The target is a rhodanese domain-containing protein from the marine alga Emiliania huxleyi, and the sequence used here may be just one domain of it.

Target sequence: MVVASAPPPPLLPPHLEDLREELESGEAQLFDVREPGEAAMGMLRSADLVPLSALERGLQKAQIVERYPQVDPARLTYVHCAAGIRVHPATALLQQAGFERVVPLQEGYAALLQYGFEPKEEE

The binder is a nanobody of 116 residues, numbered sequentially along the chain and not by an antibody scheme.

Starting sequence: QVQLQESGGGLVQAGGSLRLSCVASGRTISDFGMVWFRQAPGKERKFVAAIEGGRTWYAESVKGRFTISRDNAKNTVHLQMNSLKPEDTAVYYCHSGLAFSPNNYWGKGTQVTVSS

A model of the two together, with the target as the first chain:
């Protein structure tokens, strides 16, 4: 089977259009707050894994930056999970950990894929 | 189509208790999670508590006082609110999302008023 190119991106709601543009420009960063077992089954290319369980155990901004040196706690941070539920406690914990601008996404991993956000490829 | 209906709000004195309910119709709540939010007059909605997959989470301001729980047989999520304070005064909303849908589901809200 030959897959020459991805289909055209679906029409994005304005907030996801903003997300795509802001990720592409580097103005924003994206955290996947699902657990490692979920992320092992697939992650978005542009996301960094920051599990809610780690945030609950007290993971702070300095530790996140140590693991992901490209992360900036002052940068606009979007969070997603599987179903738009866990993003809310995750947002609260990230703010307590020192992240200044945190925006929970209602769309989870599967929904973001359907809107054309690309998965991470592993060989 | 999923519909959410909150109930159980009312007027209560500080130190009292209330139990809120959120009844879902159209889908079984065991397949998705629920979040309680509250909105005080003139303020943005704020996270209160969430339940998903047997796990629960609470905003710091309500930890130890509020308990979220699920009754799958009645397709209902509850918020038990103890040791109520005047700052808990707000309209309380339940909210749910689905892993494979961009759709949001919000209830109409139920007013909680805590007098000093």
């Amino acid at each position: 089977m030959v897959v020459a190119s991805a289909p055209p991106p679906p029409l994005l709601p304005p907030h996801l259009e903003d997300l795509r543009e802001e990720l592409e420009s580097g103005e924003a960063q994206l955290f996947d707050v699902r657990e490692p077992g979920e992320a092992a089954m697939g992650m978005l290319r542009s996301a960094d894994l920051v599990p809610l369980s780690a945030l609950e155990r007290g993971l702070q901004k300095a530790q996140i930056v140590e693991r992901y040196p490209q992360v900036d706690p002052a940068r606009l941070t979007y969070v997603h999970c599987a179903a738009g539920i866990r993003v809310h406690p995750a947002t609260a914990l990230l703010q307590q950990a020192g992240f200044e601008r945190v925006v929970p996404l209602q769309e989870g991993y599967a929904a973001l894929l359907q809107y054309g956000f690309e998965p991470k490829e592993e060989e | 189509q999923v519909q959410l209906q909150e109930s159980g709000g009312g007027l209560v004195q500080a130190g009292g208790s209330l139990r809120l309910s959120c009844v879902a119709s159209g889908r079984t709540i065991s397949d998705f999670g629920m979040v309680w939010f509250r909105q005080a007059p003139g303020k943005e909605r704020k996270f209160v508590a969430a339940i998903e997959g047997g796990r629960t989470w609470y905003a710091e301001s309500v930890k130890g006082r509020f308990t979220i729980s699920r009754d799958n047989a009645k397709n209902t999520v509850h918020l038990q609110m103890n040791s109520l304070k005047p700052e808990d005064t707000a309209v309380y909303y339940c909210h749910s999302g689905l892993a494979f849908s961009p759709n949001n589901y919000w209830g109409k809200g139920t007013q909680v008023t805590v007098s000093s």

The site is mostly helical, taking in the target's L52, E56, I85, R86, H88, P89 and A110, with loop residues such as Q106 alongside. Every structure and effect described here comes from computation, and none has been confirmed by experiment.

At the outset, the binder's V35 rests against the target's I85 and H88, while framework residues F37 and F47 meet H88, with F47 also covering P89. In CDR2, E52 lies against I85 and forms a salt bridge with the target's R86, and W57 spreads over L52, E56, R86 and P89, hydrogen bonding to E56. In CDR3, F100 contacts the target's A110 and N104 hydrogen bonds to its Q106. Swaps always refer to the binder, and each mutant is made from and compared with the current lead, initially this starting design.

The first mutant combines G33Q in CDR1 with R55N in CDR2, and predicted affinity falls sharply. G33 only grazes the target's I85, and R55 has no consistent partner at this stage. The mutant cannot be placed reliably on the target, so its contacts are unknown. Glutamine may need more room than glycine leaves, but either swap could be responsible.

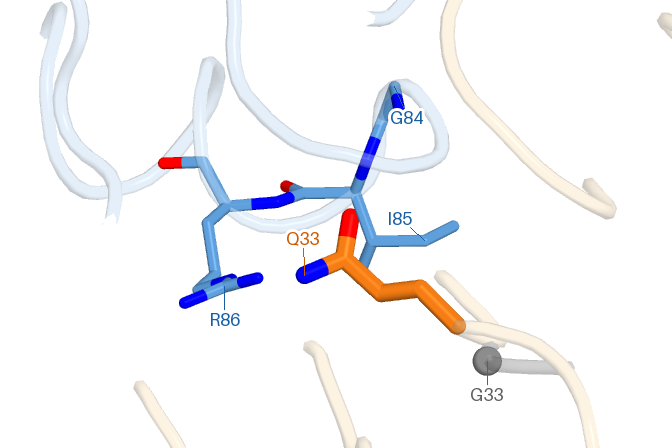
G33Q laid onto the earlier design's pose near the target's G84, I85 and R86, with the old side chain gray, the new one orange and target residues blue. In every panel, a dashed line is a polar contact in that particular model; the text goes by what most predictions agree on, which may be fewer bonds.

With S101M and P102I, both in CDR3, predicted binding is stronger. Position 101 makes no lasting contact as either serine or methionine. P102 merely brushes the target's Q106, whereas I102 settles against its Y115. A branched hydrocarbon suits the face of an aromatic ring, so this contact is a plausible source of the gain, though the swaps are not tested apart. Both are carried forward. In this new lead, the binder's R55 forms a salt bridge with the target's E56, and F100 no longer holds on to A110.

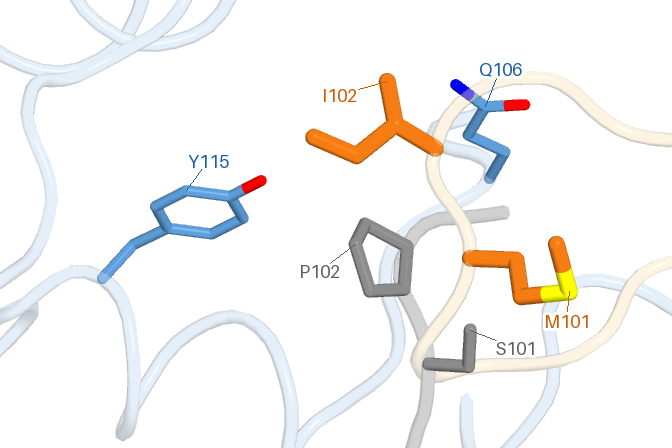
P102I and S101M, shown with the target's Q106 and Y115.

Next come R55Y and I102L, and the mutant is expected to be a much weaker binder. Tyrosine lacks the charge that pairs R55 with the target's E56, and leucine, though as hydrophobic as isoleucine, would present a different shape to Y115. No dependable pose emerges to show which difference matters.

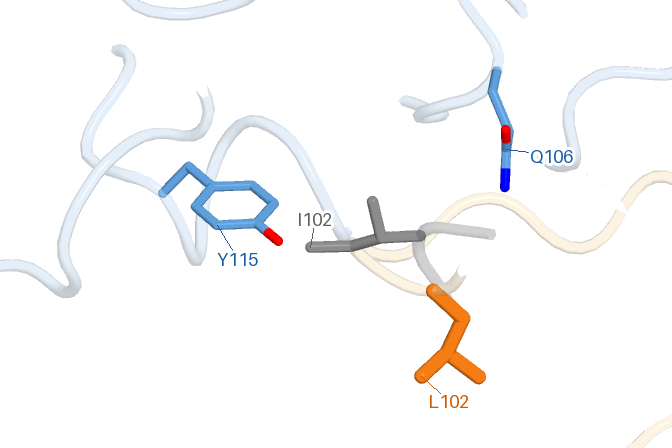
I102L, shown with the target's Q106 and Y115.

Pairing R55N with W57K in CDR2 makes predicted binding far weaker. Asparagine cannot keep the salt bridge to the target's E56. Lysine replaces a broad ring lying across L52, R86 and P89 with a thin, flexible chain, and could bring a positive charge near R86. The mutant's position on the target is unresolved, and both losses may contribute.

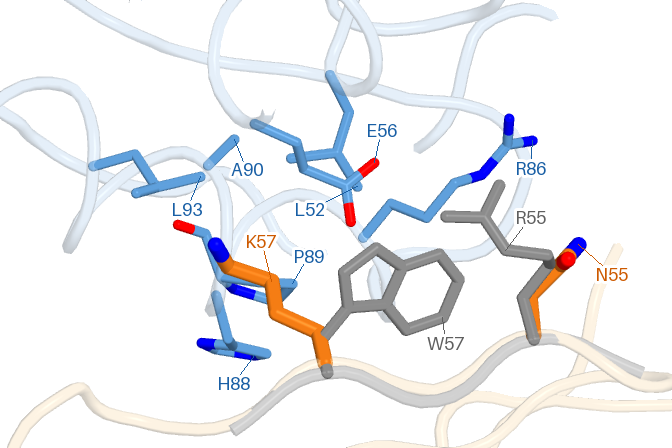
W57K and R55N laid onto the earlier design's pose, among target residues including L52, E56, R86 and P89.

V35H, in CDR1, is tested alone, and predicted affinity drops steeply. Valine fits against the target's I85 and H88, while the histidine mutant finds no convincing placement. Here the effect belongs to a single swap, and the likely reason is that a larger, polar ring does not suit a close, largely nonpolar contact.

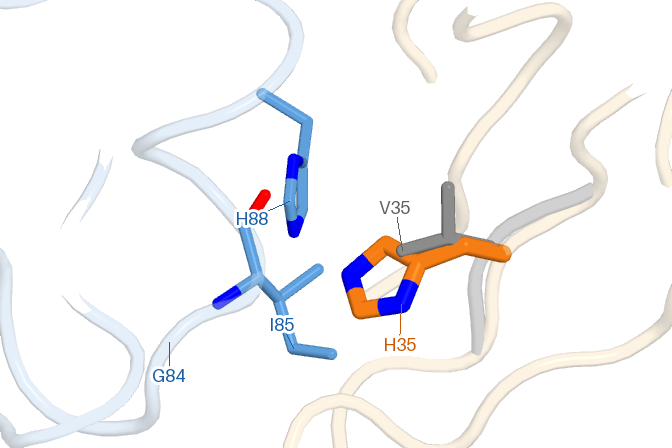
V35H laid onto the earlier design's pose beside the target's G84, I85 and H88.

The mutant with A50F in CDR2 and I102T in CDR3 is expected to bind far more weakly. A50 lightly touches the target's I85 and P89, where a phenyl ring might not fit. Threonine keeps isoleucine's branching but offers Y115 a smaller, more polar surface. With the complex too uncertain to read, neither explanation can be singled out.

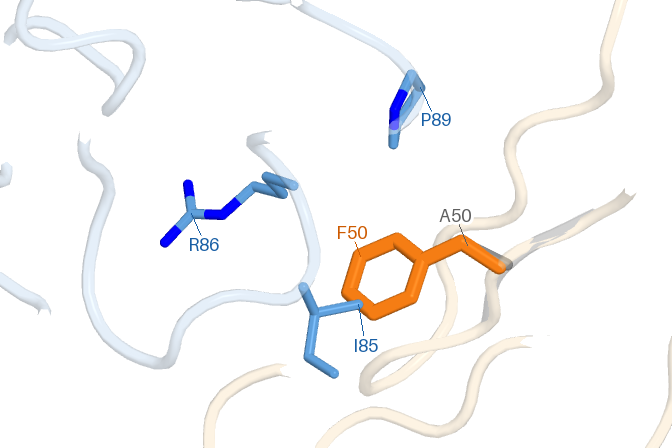
A50F laid onto the earlier design's pose near the target's I85, R86 and P89.

When G33Y is combined with R55H, predicted affinity falls a long way. Tyrosine adds considerable bulk where glycine just reaches the target's I85. Histidine, shorter than arginine and mostly uncharged, is a poor substitute in the salt bridge with E56. These remain inferences, because the mutant has no trustworthy pose.

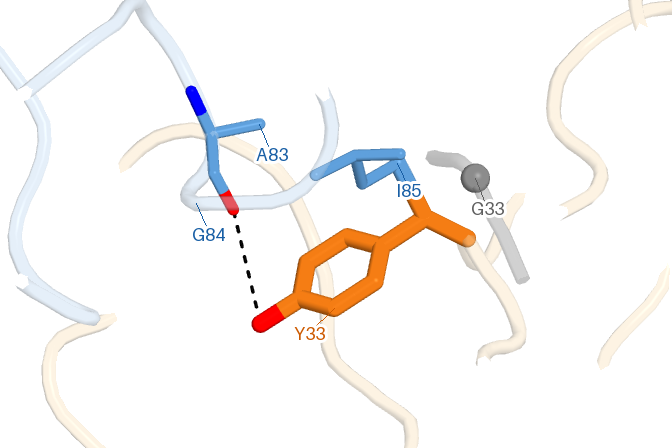
G33Y, shown with the target's A83, G84 and I85.

For R55D together with N104K, predicted binding is much weaker. Aspartate puts a negative charge where arginine paired with the target's acidic E56, which could turn attraction into repulsion. Lysine removes the amide with which the binder's N104 hydrogen bonds to Q106. The mutant does not dock in any definite way, so the two effects cannot be separated.

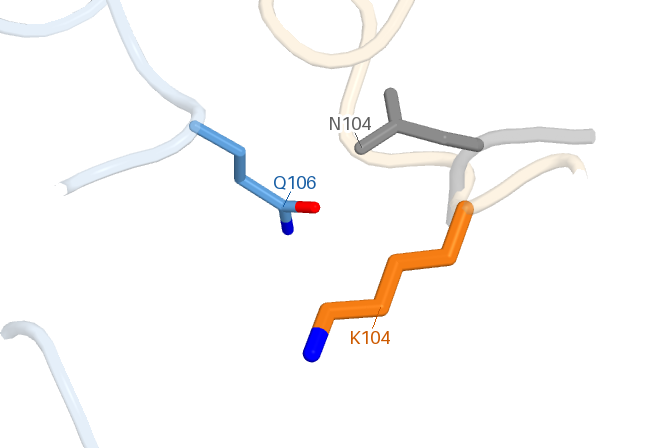
N104K, shown with the target's Q106.

G97D and N104D, both in CDR3, bring a large fall in predicted affinity. G97 skims the target's A83 and I85, nonpolar neighbors that offer a carboxylate no compensation for shedding water. At 104, aspartate keeps asparagine's shape but loses its side-chain hydrogen bond donor, which may matter to Q106. Again, there is no reliable complex to inspect.

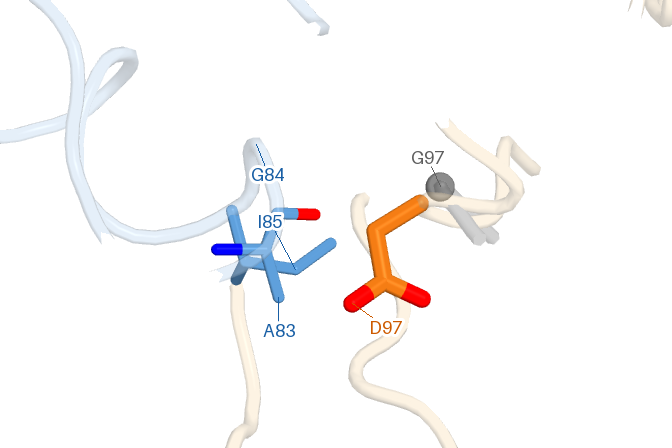
G97D, shown with the target's A83, G84 and I85.

The single swap F100G gives a mutant that is expected to be a stronger binder. In the current lead, the phenylalanine has no stable partner. Glycine makes light contact with the target's A82, A110 and Q114, and the binder's neighboring A99 now rests on A82. Removing an idle ring and freeing the backbone probably lets CDR3 settle closer to the surface. F100G joins the current lead.

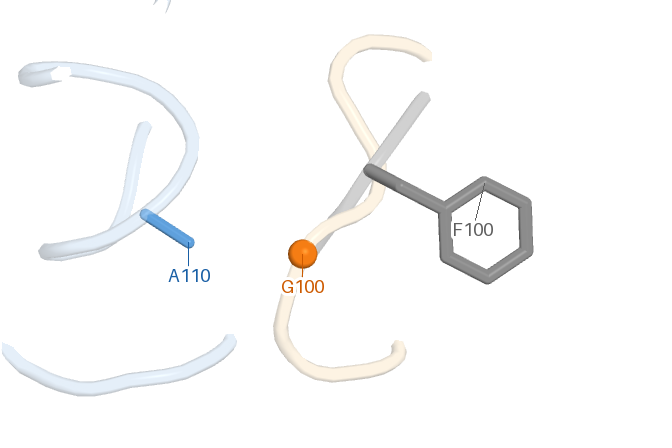
F100G near the target's A110, with the old binder laid onto the new pose.

With V35I and G100H, predicted binding weakens greatly. I35 meets the same target residues as valine, I85 and H88, while H100 gives up glycine's light contacts with A82, A110 and Q114. Restoring a ring at 100 may undo the previous gain, but isoleucine's extra carbon could also crowd position 35 without changing its partners.

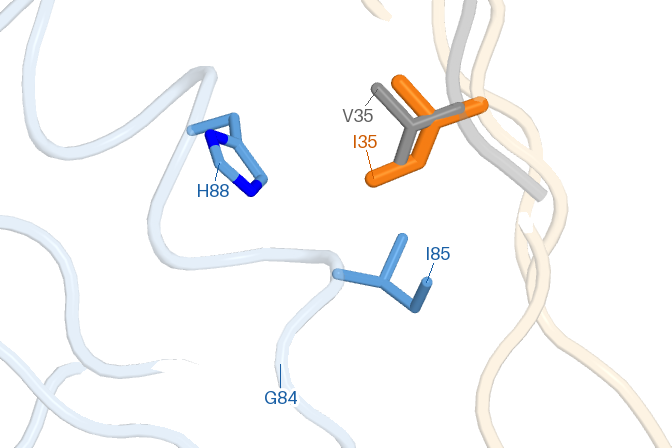
V35I, shown with the target's G84, I85 and H88.

The next mutant carries W57Y and L98M, and its predicted affinity falls. Tyrosine still lies against the target's L52, E56, R86 and P89, but tryptophan's hydrogen bond to E56 is gone. In CDR3, M98 grazes A83 just as leucine does. The lost bond and smaller ring are the likelier cause, although the pairing leaves that unproven.

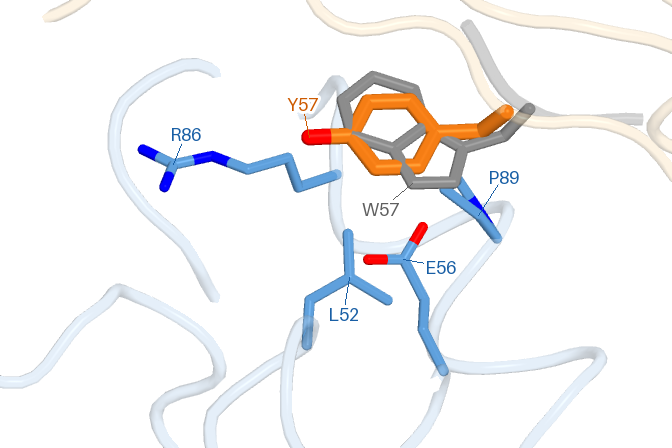
W57Y, shown with the target's L52, E56, R86 and P89.

G97P on its own is expected to make a weaker binder. Proline presses against the target's G84 and I85, where glycine only skims A83 and I85, and the binder's A99 shifts from A82 to A83. Closer contact at one position is therefore no guarantee of improvement. The rigid ring may pull CDR3 out of a shape that glycine allows.

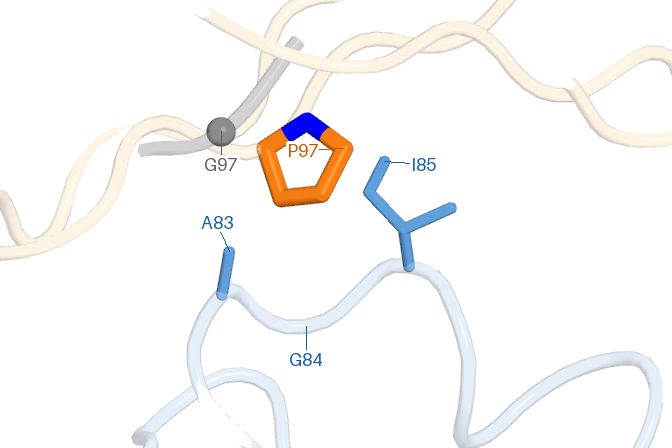
G97P, shown with the target's A83, G84 and I85.

After A99V, predicted affinity is essentially unchanged. Valine keeps alanine's contact with the target's A82 and also reaches A83. This spot seems to accept either small hydrophobic side chain without rewarding the extra surface, and the current lead retains alanine.

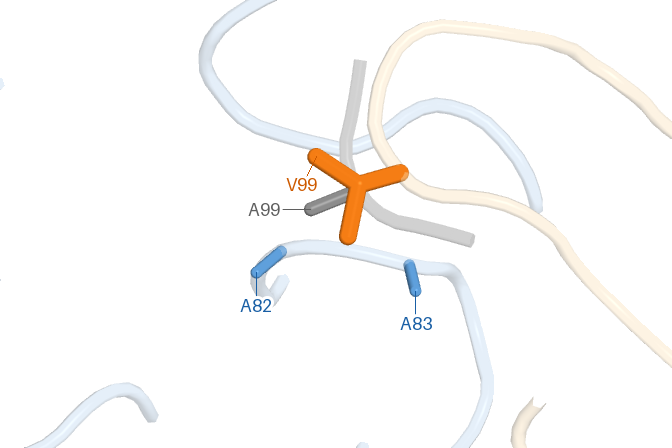
A99V, shown with the target's A82 and A83.

Combining G33A with G100L leaves predicted binding far weaker. Both swaps replace glycines that lightly touch the target, at I85 for position 33 and at A82, A110 and Q114 for position 100. The mutant has no well-defined pose. Added bulk or reduced backbone freedom at either place could account for that.

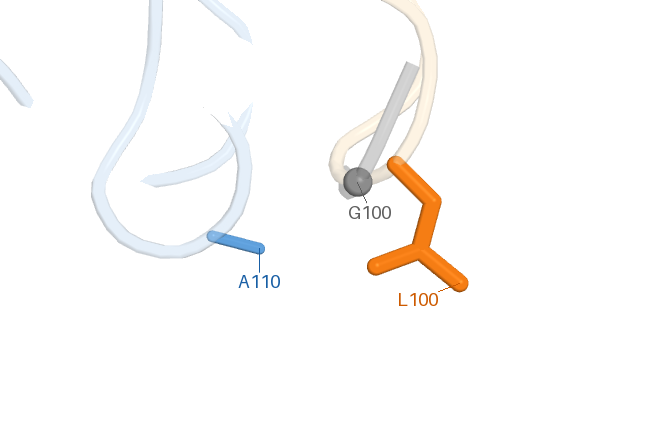
G100L, shown with the target's A110.

With T28A and M34V, both in CDR1, predicted affinity rises. Position 28 has no regular contact before or after, and valine at 34 brushes the target's I85 much as methionine does. The contacts do not explain the gain, which might come from a subtle change in how the loop is supported. Both swaps pass into the current lead.

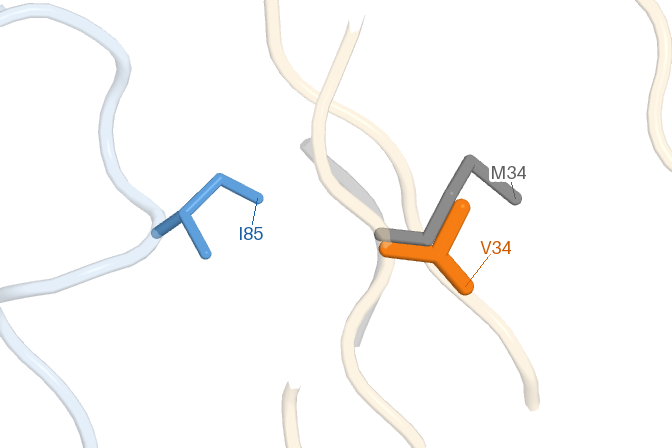
M34V, shown with the target's I85.

The mutant bearing G100P and N104R is expected to be a weaker binder. By now the binder's N104 only brushes the target's Q106, whereas arginine lies against it and hydrogen bonds to the backbone of A83, G84 and Q106. Proline at 100 trades light contact with A82 and A110 for A110 and A111, and A99 gains contact with A83. The new bonds look attractive, but stiffening the loop or confining a long, charged side chain may cost more than they return.

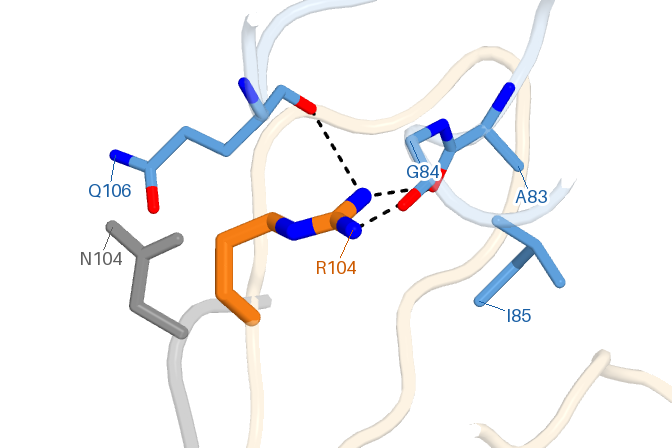
N104R, shown with the target's A83, G84, I85 and Q106.

G54D in CDR2 and L98A in CDR3 leave predicted binding about level. Position 54 has no steady partner either way, and alanine at 98 grazes the target's A83 as leucine does. Elsewhere, the binder's R55 leaves E56 and ends up near the like-charged R86, and A99 loses its contact with A82. These changes appear to cost little or to be offset, so neither lost contact looks indispensable. The current lead stays as it is.

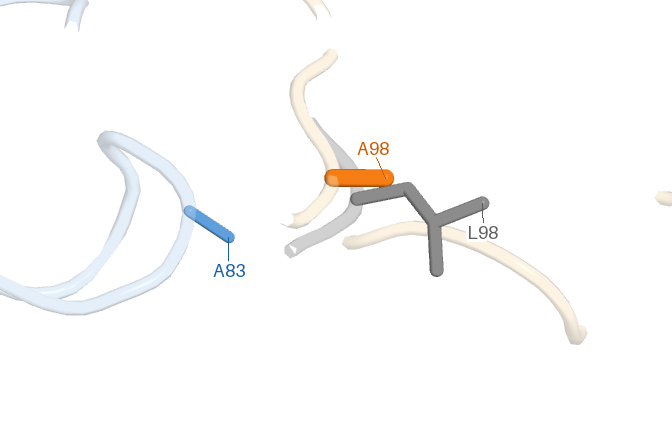
L98A, shown with the target's A83.

With W57G and L98S, predicted affinity falls heavily. Tryptophan's contacts with the target's L52, R86 and P89 vanish, along with its hydrogen bond to E56. The nanobody adopts a different pose, in which G57 just reaches I85 and S98 grazes the target's H88 and P104. Since alanine at 98 appears tolerated, losing the large ring is the more probable cause.

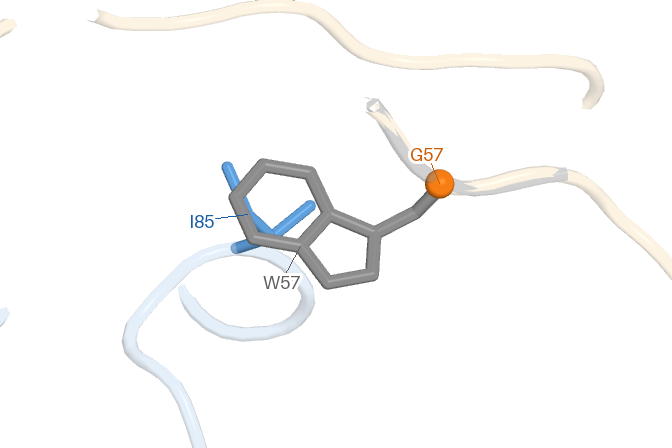
W57G near the target's I85, with the old binder laid onto the new pose.

The best design overall is the current lead, which carries T28A, M34V, F100G, S101M and P102I. It is expected to be a much stronger binder than the starting nanobody, and its interface is predicted with confidence.

Final sequence: QVQLQESGGGLVQAGGSLRLSCVASGRAISDFGVVWFRQAPGKERKFVAAIEGGRTWYAESVKGRFTISRDNAKNTVHLQMNSLKPEDTAVYYCHSGLAGMINNYWGKGTQVTVSS

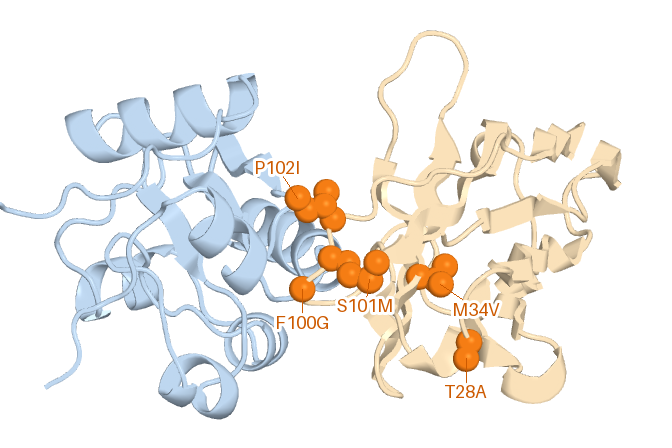
The whole final complex, with the target pale blue, the binder pale orange and side chains that differ from the start as orange spheres.

The predictions favor a binder that covers the target's I85, H88 and P89 with nonpolar side chains: a compact valine at 35 and the aromatic F37 and F47. Beside them, E52 complements the target's R86, and tryptophan at 57 supplies both a broad ring and a hydrogen bond to E56. F37, F47 and E52 are never varied, so their case rests on contacts alone. Arginine at 55 is worth keeping opposite E56, though it is only ever replaced alongside another swap and its salt bridge may be dispensable.

In CDR3, the predictions favor glycine at 97 and 100, a small hydrophobic residue at 99 against the target's A82, and isoleucine at 102 against Y115, the last gained together with M101. A28 and V34 are favored as a pair, for reasons the contacts leave open. The clearest things to avoid are histidine at 35, proline at 97 and a return to phenylalanine at 100. Paired swaps also caution against side chains at 33, bulk at 50, a smaller residue at 57 and charge at 97 or 104. Extra contacts alone do not reliably raise predicted affinity here, and CDR3 seems to do best when it has the room and flexibility to lie close to the target.